Side chains at the interface of a minibinder and YqfC

The surface this binder covers is made of strands and their connecting loops, with hydrophobic side chains lying among charged ones and exposed backbone groups. It belongs to YqfC, a putative sporulation protein from Bacillota.

The target sequence: MRIKKQKQQLLTERNTLGSSLLGQESHLELCSNRELLVDGCKGIVEYNDTLIRLHIPEGQLKVSGRELQIACMSEDSLIVRGFLSGLEYCN

The starting design, a helical minibinder of 86 residues: SEEELRERFLKILRELAEEGEYFRAVNLAALAFMGARYLGLKELARALKEFGYELREKYGISPEEVSRSPPPASEQAEFFRIFEEQ

Co-folded model of the target and the binder:
Amino acid sequence: MRIKKQKQQLLTERNTLGSSLLGQESHLELCSNRELLVDGCKGIVEYNDTLIRLHIPEGQLKVSGRELQIACMSEDSLIVRGFLSGLEYCN
Amino acid sequence: SEEELRERFLKILRELAEEGEYFRAVNLAALAFMGARYLGLKELARALKEFGYELREKYGISPEEVSRSPPPASEQAEFFRIFEEQ
Repeated sequence: MRIKKQKQQLLTERNTLGSSLLGQESHLELCSNRELLVDGCKGIVEYNDTLIRLHIPEGQLKVSGRELQIACMSEDSLIVRGFLSGLEYCN
Repeated sequence: SEEELRERFLKILRELAEEGEYFRAVNLAALAFMGARYLGLKELARALKEFGYELREKYGISPEEVSRSPPPASEQAEFFRIFEEQ
């Protein structure tokens, strides 16, 4: 398990590092239907416990679910936890 | 107004810090910062960021510790709704 996660982490970092660091793309990591890491988030547009709308370089990301909560990691990254039911890019 | 939002947010955050709810206060400050940044409220965003950083430095709180202790979803939603209430 640790080796598989480490491999996937390395591939993800290689594919998005330059774009995310320059604020040109967001990067999403979904763990089950319980946790979504968002890197490259520019702000929170709308928040309640069934809907979170984030501002990202690609436009807006709509996260649907229930009991949604946010844990902020830095200025540009956050984790959405809860029972996730949908992700939708809105442009 | 932006100054009214600042007073409301900081009052709540300071009360949490006085009660020893440091993780809640830091997380909620970051939450409001993300909202303020989206709305272009630069002075409010700066104040919220400074509050969070000062509290983390004062009590030696890491981002990982904050991420493991987020406030309940209902508290976060109520706190964020302050942007909509005037």

Every structure and outcome here is a computed prediction, with nothing measured in a lab. Each variant is made from the best design so far and compared with it, and all replacements are in the binder.

Binder Gln76, in helix 5, hydrogen-bonds to the target's Tyr47 and Ile70 backbone and rests against Gln69. Does Q76R weaken or strengthen the grip? It weakens the predicted grip greatly, leaving no reliable pose. Arginine is probably too long, and too different in its hydrogen bonding, to stand in for the amide.

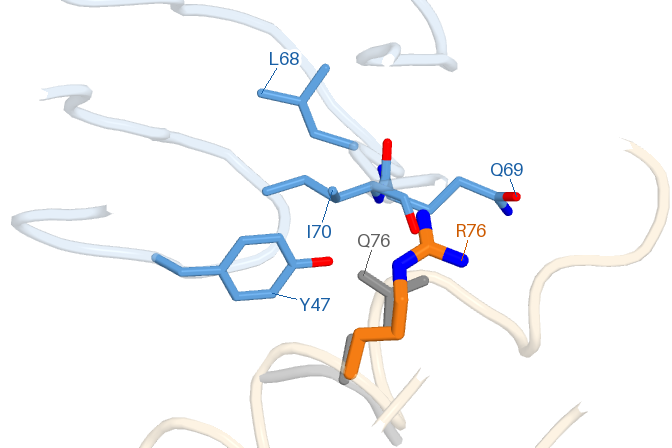
Q76R laid onto the earlier pose, with the old side chain gray, the new one orange, and target Tyr47, Gln69 and Ile70 blue. These views use one predicted model apiece and draw its polar contacts as dashes; the description keeps to bonds found in a majority of the models.

Further along helix 5, binder Phe80 lies against target Ile44, Glu46 and Tyr47. Is F80Y a good idea or a bad one? A bad one, as predicted binding drops. Tyrosine gains a hydrogen bond to the target's Ile44 backbone but leaves Glu46. The bond may not repay the cost of taking a hydroxyl out of water.

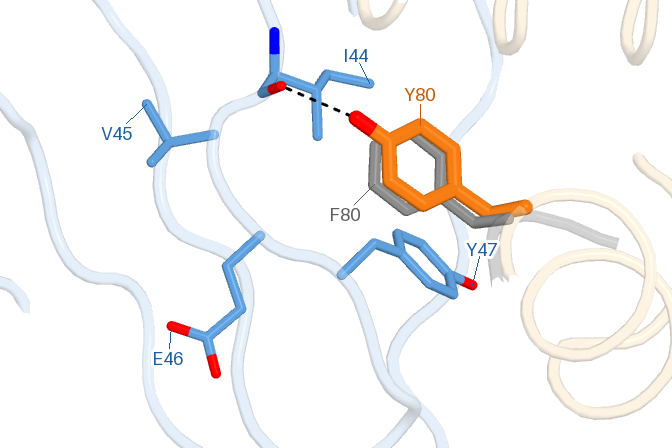
F80Y beside target Ile44, Glu46 and Tyr47.

What is the outcome of F80L, which exchanges that same ring for a branched chain? A reduction in modelled binding. Of the ring's target partners, leucine keeps only Tyr47, which suggests it is too small to span the patch.

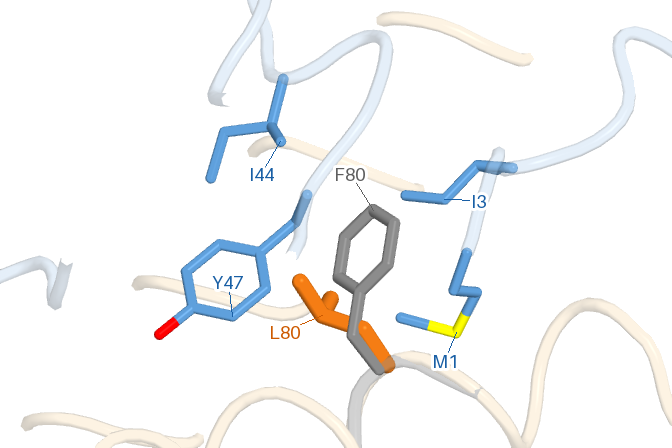
F80L near target Ile44 and Tyr47, with the old binder laid onto the new pose.

Binder Gly35, in helix 2, just grazes target Ile44, while binder Ser67, in helix 4, hydrogen-bonds through its backbone to target Arg81. Should we prioritize G35I with S67M? No, expected binding falls. Isoleucine meets target Ile44 and methionine adds Met73 and Ile79, but binder Gln76 loses its bond to target Tyr47. Either larger side chain could be shifting the binder.

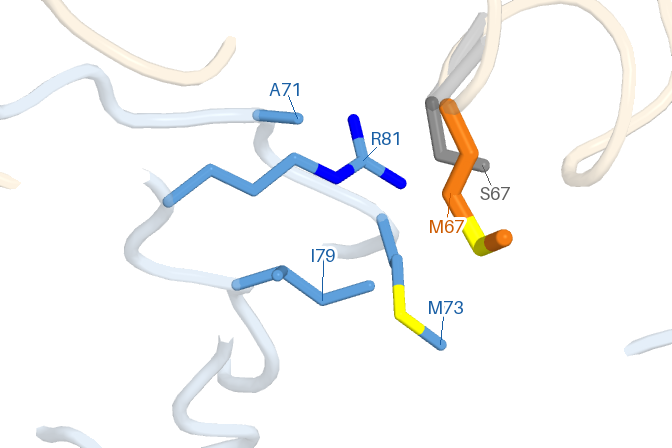
S67M near target Met73, Ile79 and Arg81, with the old binder laid onto the new pose.

Binder Tyr38, in helix 2, covers target Gly43, Ile44, Val45 and His55, and binder Gln76 bonds to target Tyr47 and Ile70. Would Y38S with Q76I bind better or worse? Far worse in the prediction, which finds no dependable arrangement. Serine offers little surface and isoleucine's side chain cannot hydrogen-bond, so either could be responsible.

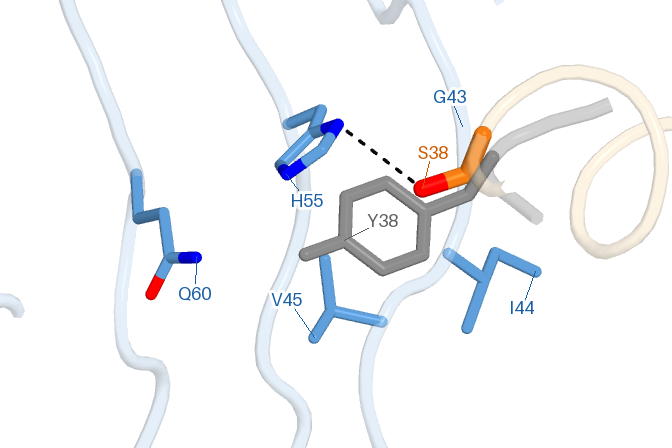
Y38S beside target Gly43, Ile44, Val45 and His55.

Now take S67Q, at the backbone link to target Arg81, with F80L, at the ring over target Ile44 and Tyr47. Is the grip weaker or stronger? Weaker, as modelled. Glutamine keeps the link and adds target Met73, while leucine touches target Met1 and Tyr47 but misses Ile44. F80L is unfavorable alone and may account for the result.

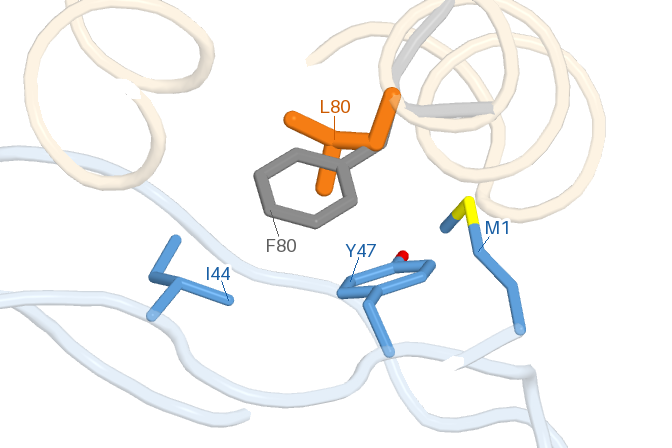
F80L near target Met1, Ile44 and Tyr47, with the old binder laid onto the new pose.

Binder Met34, in helix 2, sits among target Gly43, Ile44, Glu75 and Asp76, bonding backbone to backbone with Ile44. Binder Ala73, in helix 5, touches target Glu67 and Gln69. Is M34E with A73S a good idea? No, predicted binding drops sharply, and no trustworthy pose emerges. Placing a carboxylate beside two acidic residues is a plausible cause, though the serine may contribute.

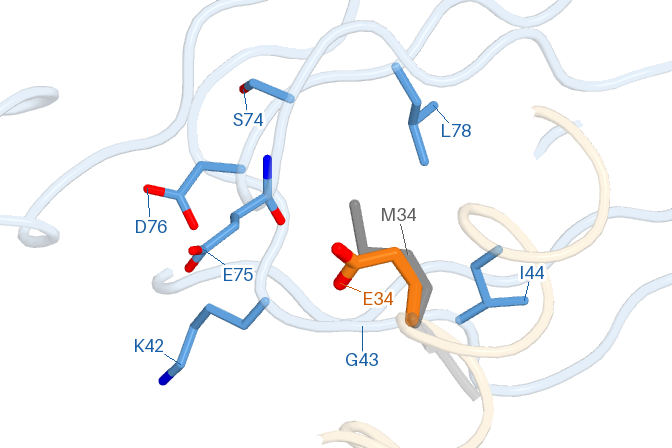
M34E laid onto the earlier pose, near target Ile44, Glu75 and Asp76.

Binder Pro70, in a loop, shares target Gln69 with binder Ala73. What comes of P70M with A73V? A reduction in computed binding. Methionine adds target Ile70, Ala71 and Arg81, and valine adds Asp49, yet binder Gln76 no longer rests on target Ile70. A looser loop or a crowded helix 5 might outweigh the gains.

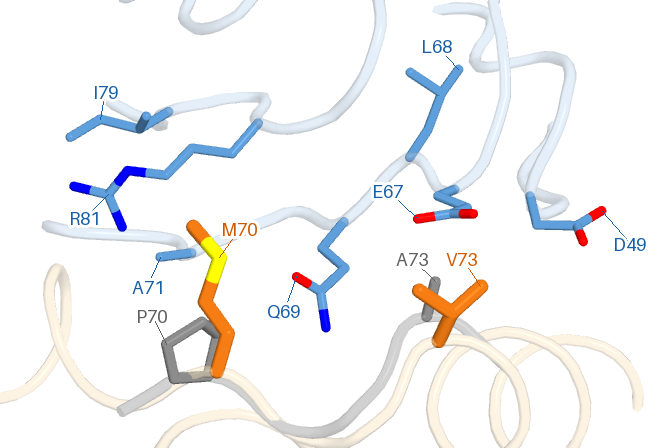
P70M and A73V beside target Asp49, Gln69, Ala71 and Arg81.

Binder Leu31, in helix 2, nestles against target Ile44 and Ile70. Does L31E deserve priority? No, expected binding falls steeply, and the binder cannot be placed with confidence. Burying a charge against two isoleucines is probably too costly.

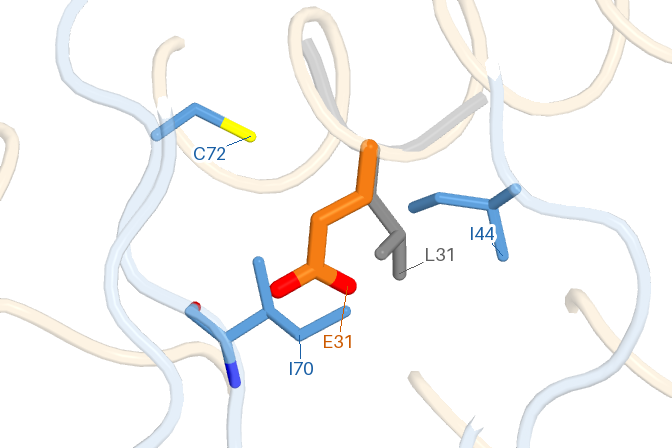
L31E laid onto the earlier pose, near target Ile44, Ile70 and Cys72.

Also in helix 2, binder Ala30 touches target Cys72, while binder Tyr38 covers the target from Gly43 to Val45, plus His55. Would A30M with Y38E bind better or worse? Better, by prediction, and this variant becomes the best design so far. Methionine stays on target Cys72, and glutamate keeps the tyrosine's partners while adding a hydrogen bond to target His55. Binder Asn27 also gains bonds to the target backbone at Ile70 and Cys72. These bonds may explain the gain, but neither replacement can be credited alone.

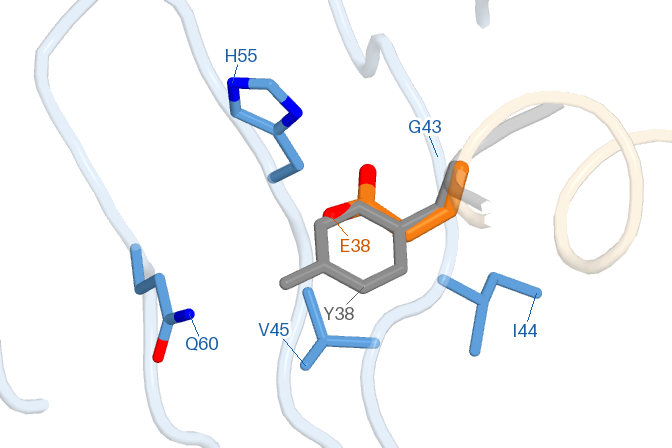
Y38E beside target Gly43, Ile44, Val45 and His55.

Binder Phe33, in helix 2, leans on target Glu75, and binder Glu64, in helix 4, only brushes target Met73. Does F33A with E64Y weaken or strengthen the grip? It weakens the modelled grip greatly. Neither new side chain keeps a consistent contact with the target. Losing the ring's cover is a likely cause, although the tyrosine cannot be cleared.

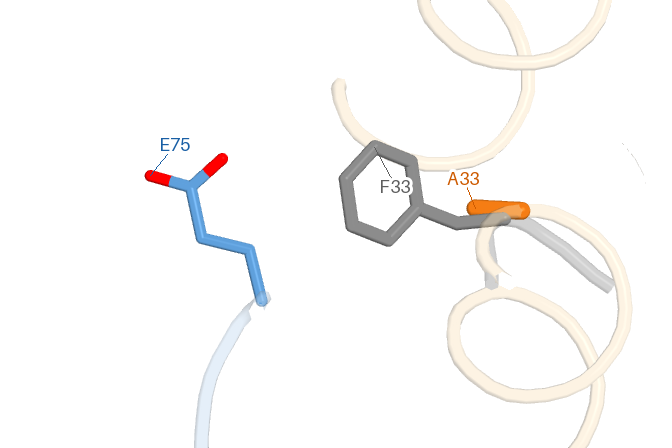
F33A beside target Glu75.

Binder Met34 now touches target Ile44, Glu75, Asp76 and Leu78, with binder Glu64 still at the fringe. Is M34L with E64V a good idea or a bad one? Neither, really. Predicted binding holds steady, and the pair is not kept. Leucine touches target Gly43 and Ile44 and preserves the backbone bond, which may be enough, while valine finds no steady partner.

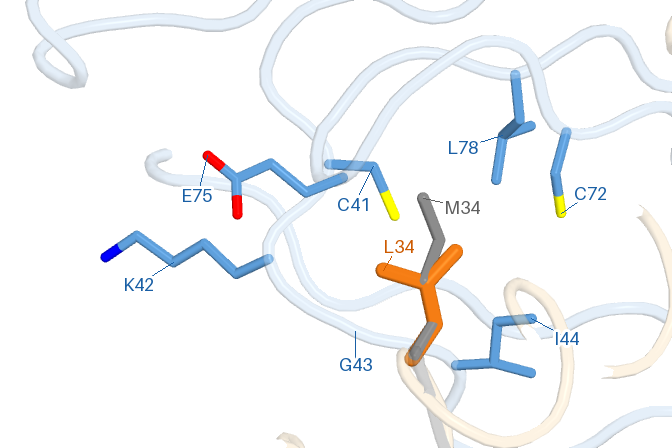
M34L beside target Gly43, Ile44, Glu75 and Leu78.

Binder Ala77, in helix 5, touches only target Tyr47 at this point. What is the outcome of A77I? An improvement in predicted binding, so it joins A30M and Y38E in the best design so far. Isoleucine extends across target Tyr47, Asn48 and Asp49, probably filling space that a methyl group leaves open.

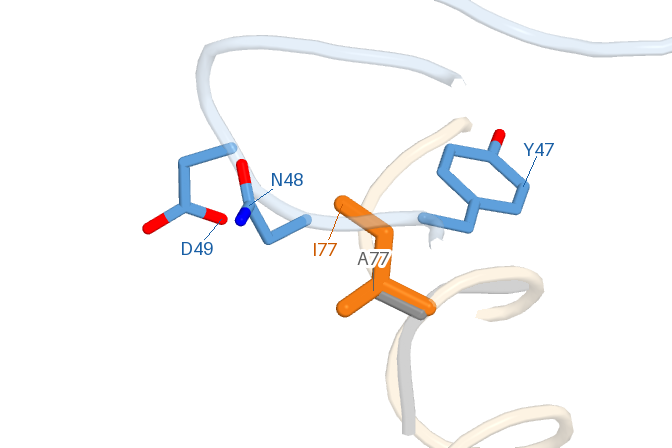
A77I beside target Tyr47, Asn48 and Asp49.

In helix 2, binder Asn27 bonds to the target's Cys72 backbone, and binder Phe33 rests on target Glu75. Should we prioritize N27F with F33Y? There is no particular reason to, as expected binding is about level, and neither is carried forward. Phenylalanine meets target Ile70, Ala71 and Met73, and tyrosine bonds to target Glu75. Those gains may be offset by losing the asparagine's bond and binder Leu31's contacts with both target isoleucines.

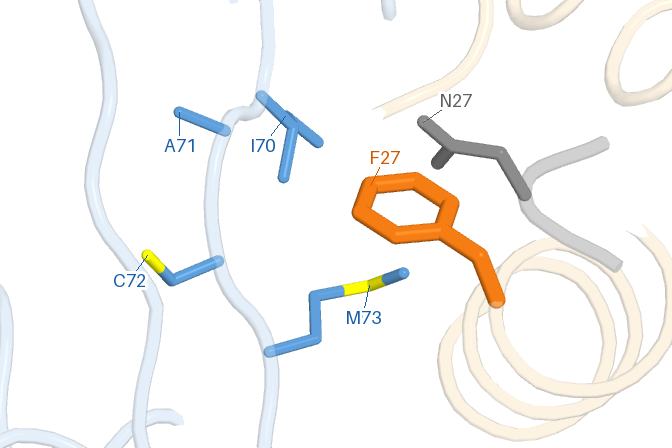
N27F beside target Ile70, Ala71, Cys72 and Met73.

Binder Arg37, in helix 2, hydrogen-bonds to the target backbone at Cys41, Lys42 and Glu75, while binder Ser67 links to target Arg81. Would R37Y with S67Y bind better or worse? Worse, as computed. Binder Tyr67 keeps the link, bonds to target Glu35 and spreads over Cys72 and Ile79, but binder Tyr37 merely rests on target Lys42. The arginine's lost bonds may matter more than the added surface.

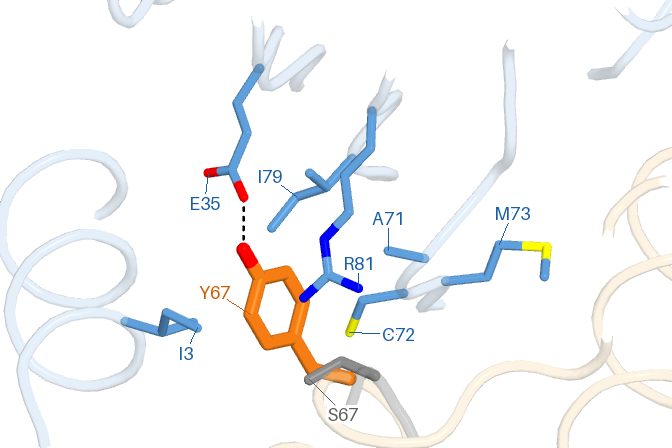
S67Y beside target Glu35, Cys72, Ile79 and Arg81.

Binder Lys49, in helix 3, forms a salt bridge with target Glu75, and binder Asn27 holds the target's Cys72 backbone. Does N27D with K49V loosen or tighten the grip? Neither, as the predicted grip is essentially unchanged, and the pair is left behind. Aspartate keeps the backbone bond and valine still touches target Glu75, whose side chain now bonds to binder Tyr53, perhaps making up for the salt bridge.

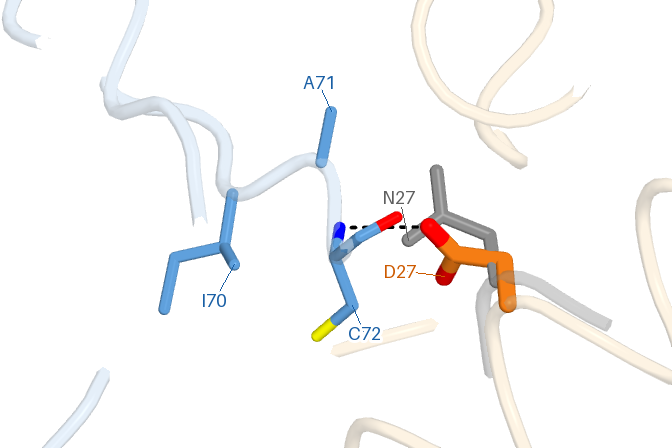
N27D beside target Ile70, Ala71 and Cys72.

Return to binder Met34, among target Gly43, Ile44, Glu75, Asp76 and Leu78. Is M34F good or bad for binding? Neither, since modelled binding holds steady, and methionine stays. The ring keeps those partners and the backbone bond and adds target Cys41 and Cys72. Binder Leu31 loses target Ile44, however, so the changes may cancel.

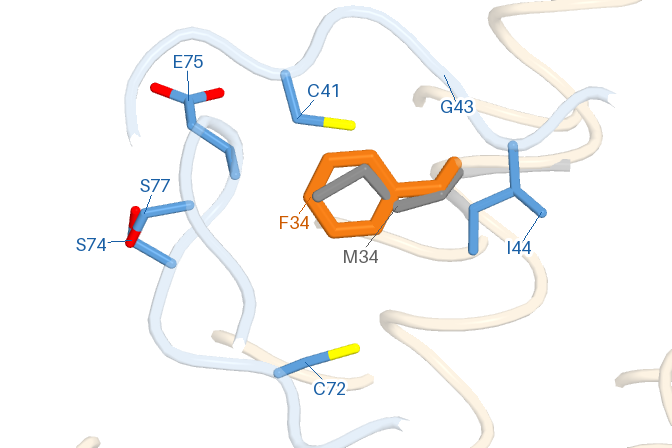
M34F beside target Cys41, Ile44, Cys72 and Glu75.

Binder Ala73 now touches just target Gln69. What comes of A73V by itself? A reduction in predicted binding. Valine gains no partner, while binder Pro70 loses target Ala71 and binder Gln76 stops resting on target Ile70. The branched side chain probably props this region away from the target.

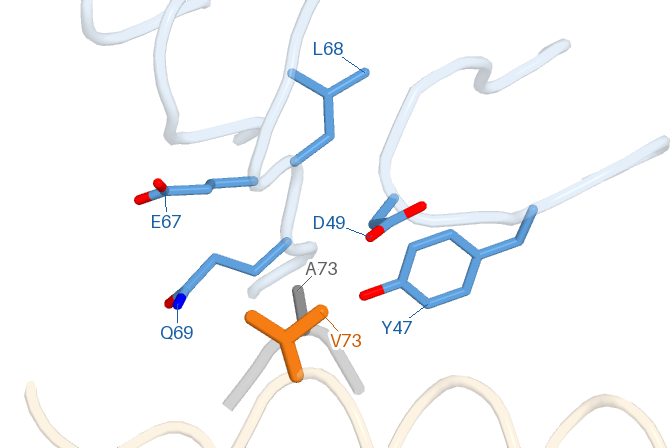
A73V beside target Asp49, Glu67 and Gln69.

The best design overall carries A30M, Y38E and A77I. It is predicted to bind far better than the start, with a confidently modelled interface.

Its sequence: SEEELRERFLKILRELAEEGEYFRAVNLAMLAFMGARELGLKELARALKEFGYELREKYGISPEEVSRSPPPASEQIEFFRIFEEQ

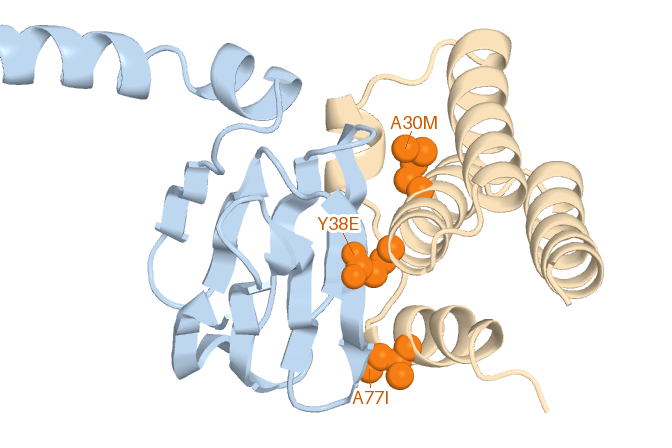
The whole final complex, with the target pale blue, the binder pale orange, and the side chains changed by A30M, Y38E and A77I as orange spheres.

So what does this target want from a binder? Helices 2 and 5 carry most of the interface. On helix 2, the predictions favor hydrophobic Leu31 against target Ile44 and Ile70, and a nonpolar residue at binder position 34, where methionine, phenylalanine and apparently leucine all serve. Paired replacements suggest keeping a ring at binder position 33 over target Glu75, keeping binder Arg37 for its bonds to the target backbone, and combining binder Met30 and Glu38, which face target Cys72 and His55 respectively.

On the binder's helix 5, the predictions favor a small Ala73, the amide of Gln76, a larger hydrophobic Ile77 and the plain ring of Phe80, the last three gathered around target Tyr47. Binder positions 27 and 49 look more tolerant. The predictions argue against a carboxylate at binder position 31 and probably 34, arginine at 76, valine at 73, and tyrosine or leucine at 80. Added bulk appears to pay where it fills open space, and seldom where it displaces the contacts of binder Leu31 or Gln76.